User: The target is the DNA repair protein RadC from Sphingomonas: MPDWPRDAATSLPPPFHSLGRLPREVAVTLYLNKDGVRVGSRHFMSDRRESVDVSVRLLVSDVLALNAAGVLLAHNHPRGDHRPSGEDLRFTRRLFATLETIGVRLLDHYVVAPGGWTSFREEGLL

The starting nanobody, numbered sequentially along its chain, is: ELQLVESGGGLVQAGGSLTVSCAASGRGFFISRMGWSRQAPGKERELVAVIGLFGSTNYADTVKGRFTISRDNAKNTLYLQMNSLKPEDTAMYYCAAAYYEDEGTLYWGQGTQVTVSG

Computed backbone of the complex, before any changes:
């Protein structure tokens, strides 16, 4: 059987396309219902530096209020490359575990920079 | 288990158009991408088109500009609009899908026959 490449339709989700051009760190969550339809989103802002503070409490509150089944997360590195930091890795692992406890899928986490983007799932990090 | 059922195949004259559909049921997990492959008699199955959850697409060179893939996530239905059909498009068309949590595993339908005469 011919291979159907994993990345045959690989793309950064359209709501995340502008992140690479932002001068400040922003994180964005997209909330999906069980059919994969977007039911909400939230932006998290940081005015300090390269790291992003995503409130797990607010994210979980959103998920419950929207009855979401899945979450897509992205944040940008305005001045860096799109490699996940150690803090990104630790946060993503904690978020994944928290969402799994309440039956919600963390579908992916994207790191976006002016020169490109990285998917946690494509890199085997999720 | 994910089940995929194709429909809409048939006989059409060269230069004509046809739309095939694929209904997905029994999911259990998020579908990351869906697509179409085809197999002509005596040939290997080949990728035709793939579409991601948010509409990103990829097409085989042989169908670019003639075929359009689309996806209705709310209905879990995949479509392939085929225009300017040629006899070499004659094949069994198979729907396929992959889950986010195991994107290396494809689920396949039984296929729908498209025959282009002339």
């Amino acid at each position: 059987m011919p291979d159907w490449p994993r990345d045959a339709a690989t793309s950064l989700p359209p709501p995340f396309h502008s992140l690479g051009r932002l001068p400040r760190e922003v994180a964005v969550t997209l909330y999906l219902n069980k059919d994969g339809v977007r039911v909400g989103s939230r932006h998290f802002m940081s005015d300090r530096r390269e790291s992003v503070d995503v409130s797990v409490r607010l994210l979980v509150s959103d998920v419950l209020a929207l009855n979401a089944a899945g979450v897509l997360l992205a944040h940008n590195h305005p001045r860096g490359d799109h490699r996940p930091s150690g803090e990104d890795l630790r946060f993503t692992r904690r978020l994944f575990a928290t969402l799994e406890t309440i039956g919600v899928r963390l579908l992916d986490h994207y790191v976006v920079a002016p020169g490109g983007w990285t998917s946690f799932r494509e890199e085997g990090l999720l | 288990e994910l089940q995929l059922v194709e429909s809409g195949g048939g006989l059409v004259q060269a230069g004509g158009s046809l739309t095939v559909s694929c209904a997905a049921s029994g999911r259990g997990f998020f579908i990351s991408r869906m697509g179409w492959s085809r197999q002509a008699p005596g040939k290997e199955r080949e990728l035709v088109a793939v579409i991601g959850l948010f509409g990103s697409t990829n097409y085989a060179d042989t169908v670019k500009g003639r075929f359009t893939i689309s996806r209705d996530n709310a209905k879990n239905t995949l479509y392939l609009q085929m225009n300017s059909l040629k006899p070499e498009d004659t094949a069994m068309y198979y729907c396929a899908a992959a889950y986010y949590e195991d994107e290396g595993t494809l689920y396949w339908g039984q296929g729908t026959q498209v025959t282009v005469s002339g």

Reply: All structures and binding effects here are computed, and would need experiments to confirm them.

User: Does E101D improve binding over the starting design?

Reply: No, predicted binding declines. The binder's E101, in CDR3, lies against the target's R105 and forms a salt bridge with it. Aspartate, one carbon shorter, keeps the bridge but loses the packing. New contacts with the target's W4 and R6 appear elsewhere, yet the starting design remains the current lead.

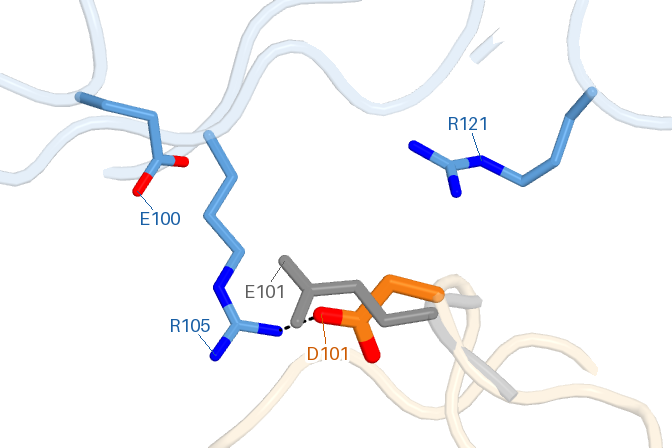
E101D is shown with the old side chain in gray, the new one in orange, and target residues E100, R105 and R121 in blue. In every panel, a dashed line is a polar contact in that particular model; the text goes by what most predictions agree on, which may be fewer bonds.

User: Is binding stronger or weaker with E101M?

Reply: Weaker, by prediction. Methionine still rests against the target's R105, as the binder's F29 now does, but it has no charge for a salt bridge. Neither replacement matches glutamate, so E101 stays.

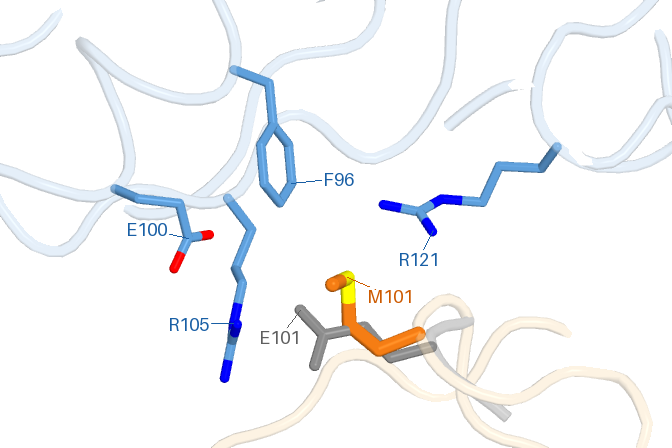
E101M is shown with target residues F96, E100, R105 and R121.

User: Does R27P+F54H damage the interface?

Reply: Yes, binding is expected to suffer, and the pair is dropped. In the current lead, R27 of CDR1 forms a salt bridge with the target's D35 and a hydrogen bond to its K34 backbone. F54 of CDR2 sits on the target's nonpolar P13, P14, L30 and L72. Proline removes a charge and histidine adds polarity, but this design cannot be placed reliably on the target, and either could be responsible.

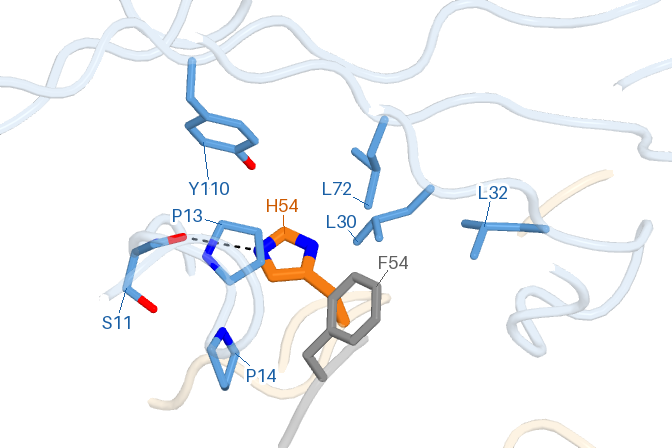
F54H is shown with target residues S11, P13, P14, L30, L32, L72 and Y110.

User: What is E101P likely to do to binding?

Reply: It is predicted to diminish it greatly, so the current lead stands. Proline cannot pair with the target's R105, and its rigid ring may distort CDR3. That is an inference, since the modelled placement is uncertain.

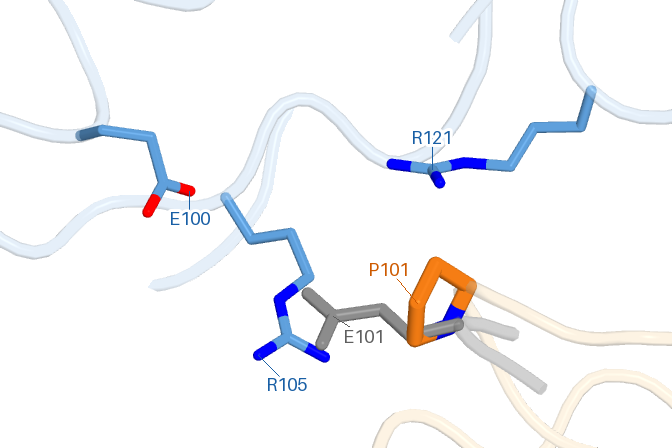
E101P is shown with target residues E100, R105 and R121.

User: Does F54L+E103P weaken or strengthen the binder's grip?

Reply: It strengthens the predicted grip, and this becomes the current lead. The smaller leucine stays on the target's nonpolar patch, touching P15 and L72. In CDR3, E103 only grazes the target's R6, whereas proline settles against its R121 and E122.

Elsewhere, the binder's F29, R33 and Y100 gain contacts with the target's R105, A9 and D108, respectively, while hydrogen bonds to the target's R6 and S11 disappear. The added packing may outweigh those losses, but neither replacement can be credited alone.

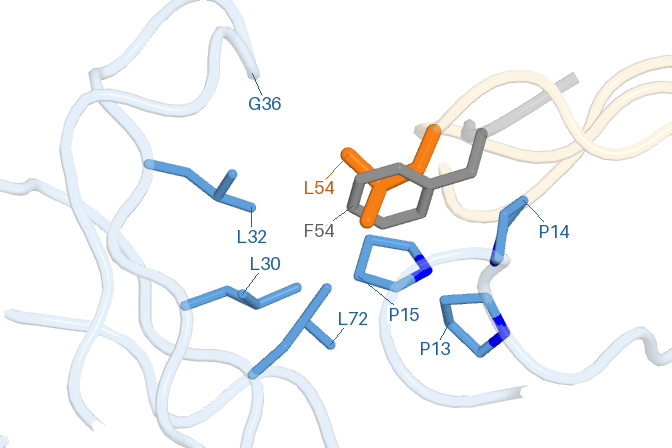
F54L is shown with target residues P13, P14, P15, L30, L32, G36 and L72.

User: Say whether F29E raises binding.

Reply: It does in the prediction, and it is carried forward. F29, in CDR1, leans on the target's R105, while glutamate only brushes it. An acid may suit that positive neighbor better than an aromatic ring does, but no salt bridge appears, so the contacts leave the gain unexplained.

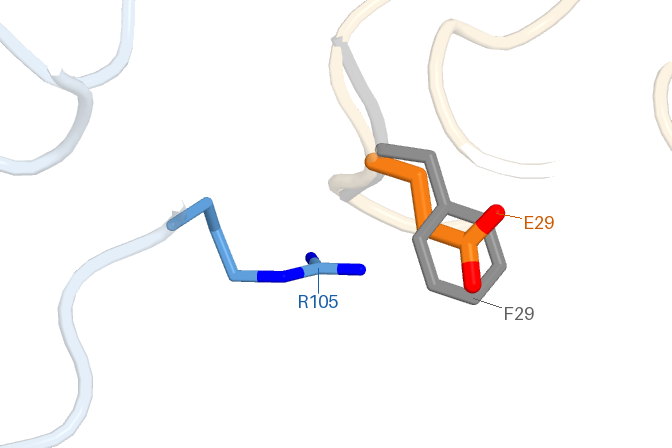
F29E is shown with target residue R105.

User: Does E101W improve on the current lead?

Reply: No, predicted binding falls sharply, and E101 stays. Here the glutamate pairs with the target's R105 and lies against its R121, despite the like charge of the target's E100 nearby. Tryptophan may be too bulky for this spot, though there is no dependable structure to show it.

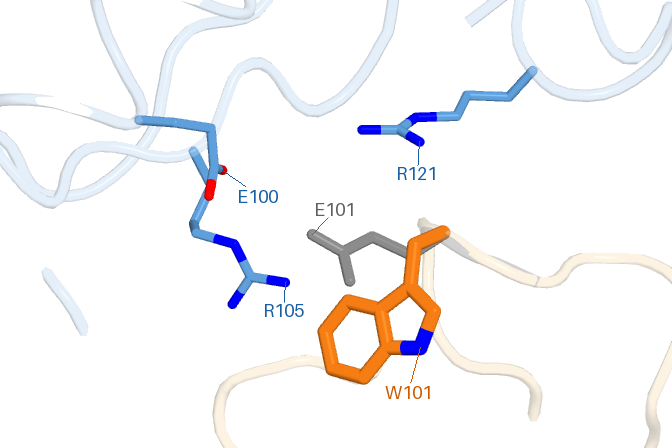
E101W is laid onto the earlier design's pose, with target residues E100, R105 and R121.

User: Stronger or weaker with L53R+E101Y?

Reply: Much weaker, as computed, so neither is kept. L53, in CDR2, touches the target's G36, and arginine brings length and charge there. Tyrosine puts a large ring where E101 meets the target's R105 and R121. The new contacts are uncertain, and this design cannot separate the two effects.

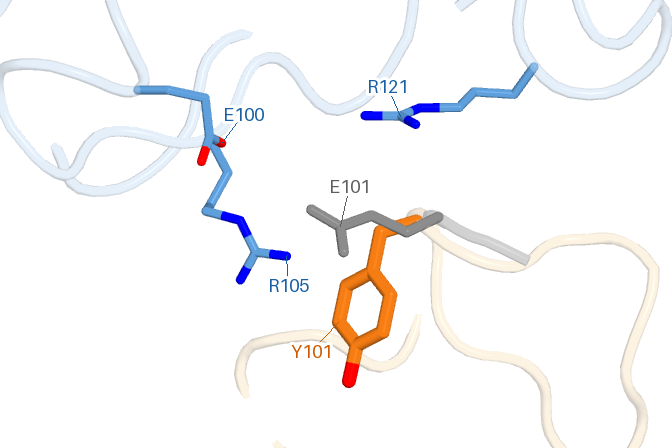
E101Y is laid onto the earlier design's pose, with target residues E100, R105 and R121.

User: Does E101Y alone damage the interface?

Reply: Yes, binding is expected to suffer badly even without L53R. Tyrosine rests on the target's R105 but gives up the salt bridge and the contact with its R121. The binder's E29 pairs with R105 instead, without rescuing the design. Large rings seem poorly suited to position 101, and the current lead stands.

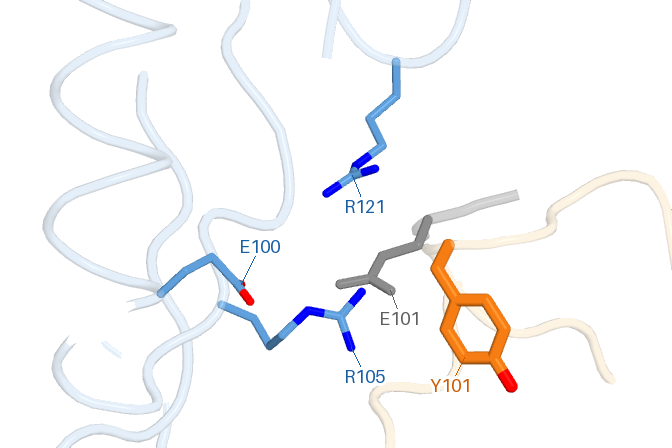
E101Y is shown with target residues E100, R105 and R121.

User: What is E101D likely to do in the current lead?

Reply: Diminish predicted binding, as it does in the starting design, so it is set aside. Aspartate retains the salt bridge to the target's R105 and sits clear of the target's E100, but no longer touches its R121. Keeping that bridge is apparently not enough.

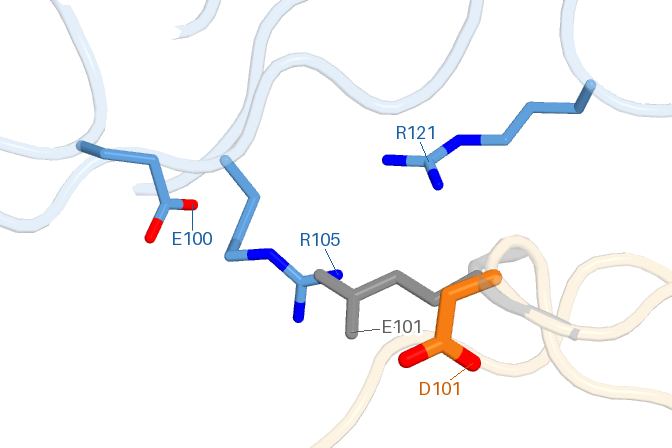
E101D is shown with target residues E100, R105 and R121.

User: Does F30G+N58I weaken or strengthen the grip?

Reply: It greatly weakens the modelled grip, and both are dropped. F30, in CDR1, spreads across the target's K34, G36, A69, G70, R105 and L107, while N58, in CDR2, touches the target's A8. Glycine has no side chain to cover that broad surface, which is a plausible cause. However, no trustworthy arrangement emerges, and N58I may contribute.

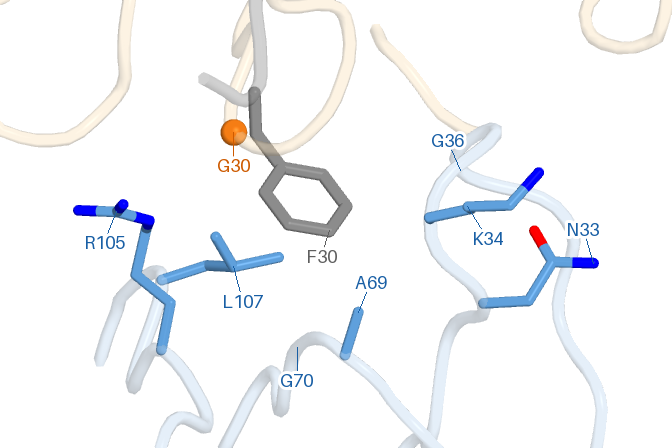
F30G is shown with target residues N33, K34, G36, A69, G70, R105 and L107.

User: Say whether R33L raises binding.

Reply: It doesn't; predicted binding drops steeply, so R33 stays. This CDR1 arginine lies along the target's W4, A9 and T10 and forms a salt bridge with its E122. Leucine keeps only the W4 and T10 contacts, suggesting that the site favors a long side chain with a charged tip.

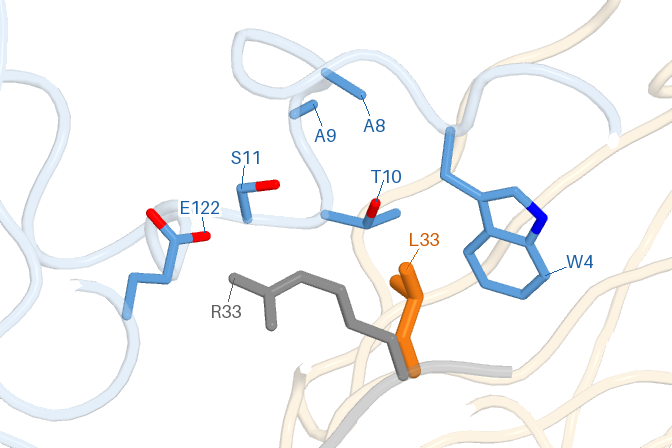
R33L is shown with target residues W4, A8, A9, T10, S11 and E122.

User: Does A98K improve on the current lead?

Reply: Yes, predicted binding improves, and this design takes over as the current lead. A98, in CDR3, has no consistent contact with the target. Lysine reaches its N-terminal loop, forming a salt bridge with D3 and lying against W4, so both the charge and the hydrocarbon stem probably help. The binder's framework residue A74 also gains a contact with the target's D35.

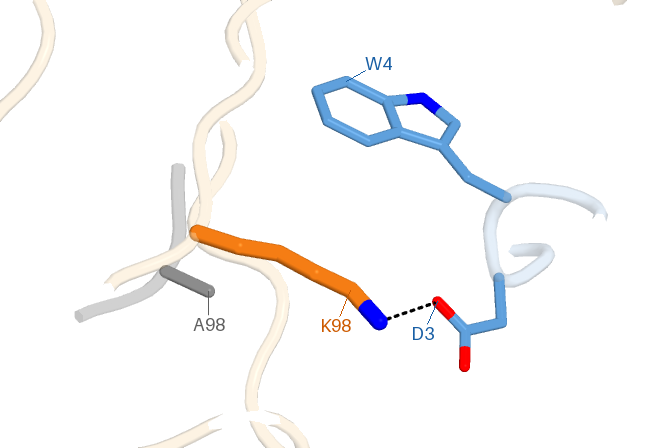
A98K is shown with target residues D3 and W4.

User: Is binding stronger or weaker with R33Y?

Reply: Weaker, by prediction, so arginine is retained. In the current lead, R33 lies against the target's W4, T10 and S11, hydrogen-bonds to T10, S11 and the P5 backbone, and pairs with D7. Tyrosine touches only the target's A9, and a new salt bridge from the binder's K98 to the target's E122 does not compensate. As with leucine, losing arginine's polar contacts probably matters.

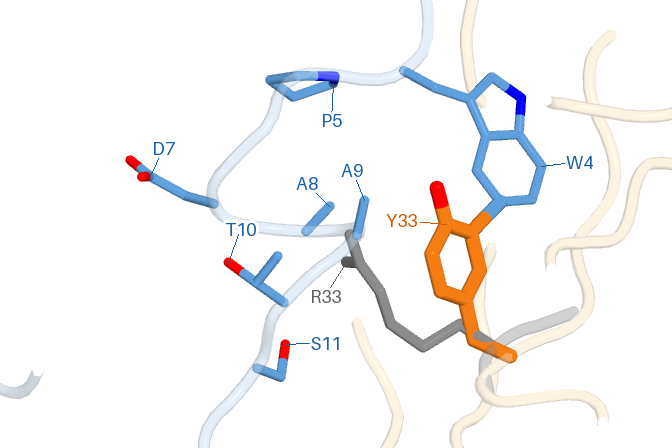
R33Y is shown with target residues W4, P5, D7, A8, A9, T10 and S11.

User: Does E101N damage the interface?

Reply: No, binding is expected to hold about level, and the current lead keeps E101. Glutamate here forms salt bridges with the target's R105 and R121, whereas asparagine only skims R121. Elsewhere, the binder's R45 gains a contact with the target's P2 and its N58 hydrogen-bonds to the target's D7, while its L54 leaves the target's P15. These shifts may offset the loss, but they do not clearly explain it. In this design, the bridges appear dispensable.

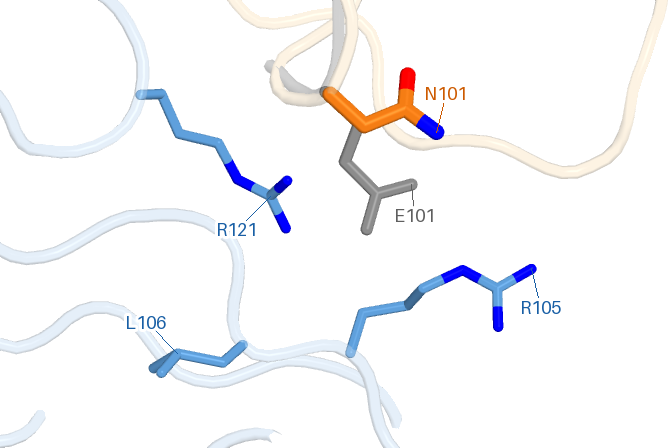
E101N is shown with target residues R105, L106 and R121.

User: Which design ranks best overall?

Reply: F29E+F54L+A98K+E103P, which is predicted to bind far better than the start and has a confidently modelled interface. Its sequence is: ELQLVESGGGLVQAGGSLTVSCAASGRGEFISRMGWSRQAPGKERELVAVIGLLGSTNYADTVKGRFTISRDNAKNTLYLQMNSLKPEDTAMYYCAAKYYEDPGTLYWGQGTQVTVSG

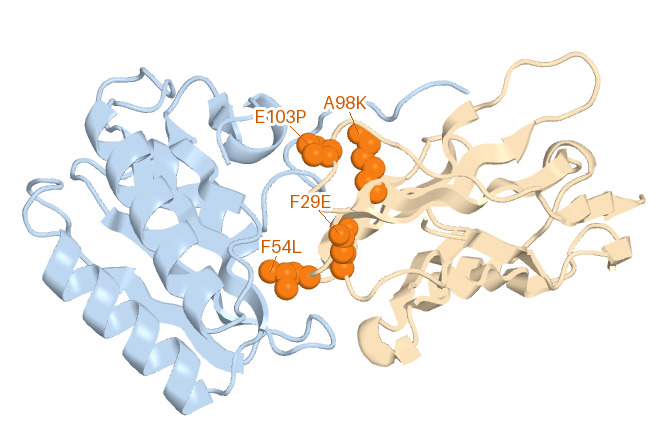
The whole final complex is shown with the target in pale blue, the binder in pale orange, and side chains that differ from the start as orange spheres.

User: What does this target want from a binder?

Reply: The predictions favor a close hold on the target's N-terminal loop. The binder's L47, V50, A96 and L106 surround the target's W4, arginine at 33 supplies hydrogen bonds and a salt bridge, and lysine at 98 reaches the target's D3.

They also favor nonpolar cover elsewhere, with the binder's aromatic F30 and Y100 around the target's L107. Leucine at 54 and proline at 103, supported only as a pair, meet the target's P14 and P15 and its R121 and E122, respectively. Near the target's R105 and R121, glutamate is preferred to phenylalanine at binder position 29, and position 101 takes glutamate or, in the best design, asparagine.

They disfavor leucine or tyrosine at 33, and aspartate, methionine and especially proline, tryptophan or tyrosine at 101. R27P+F54H and F30G+N58I are also best avoided, though their individual effects remain unknown.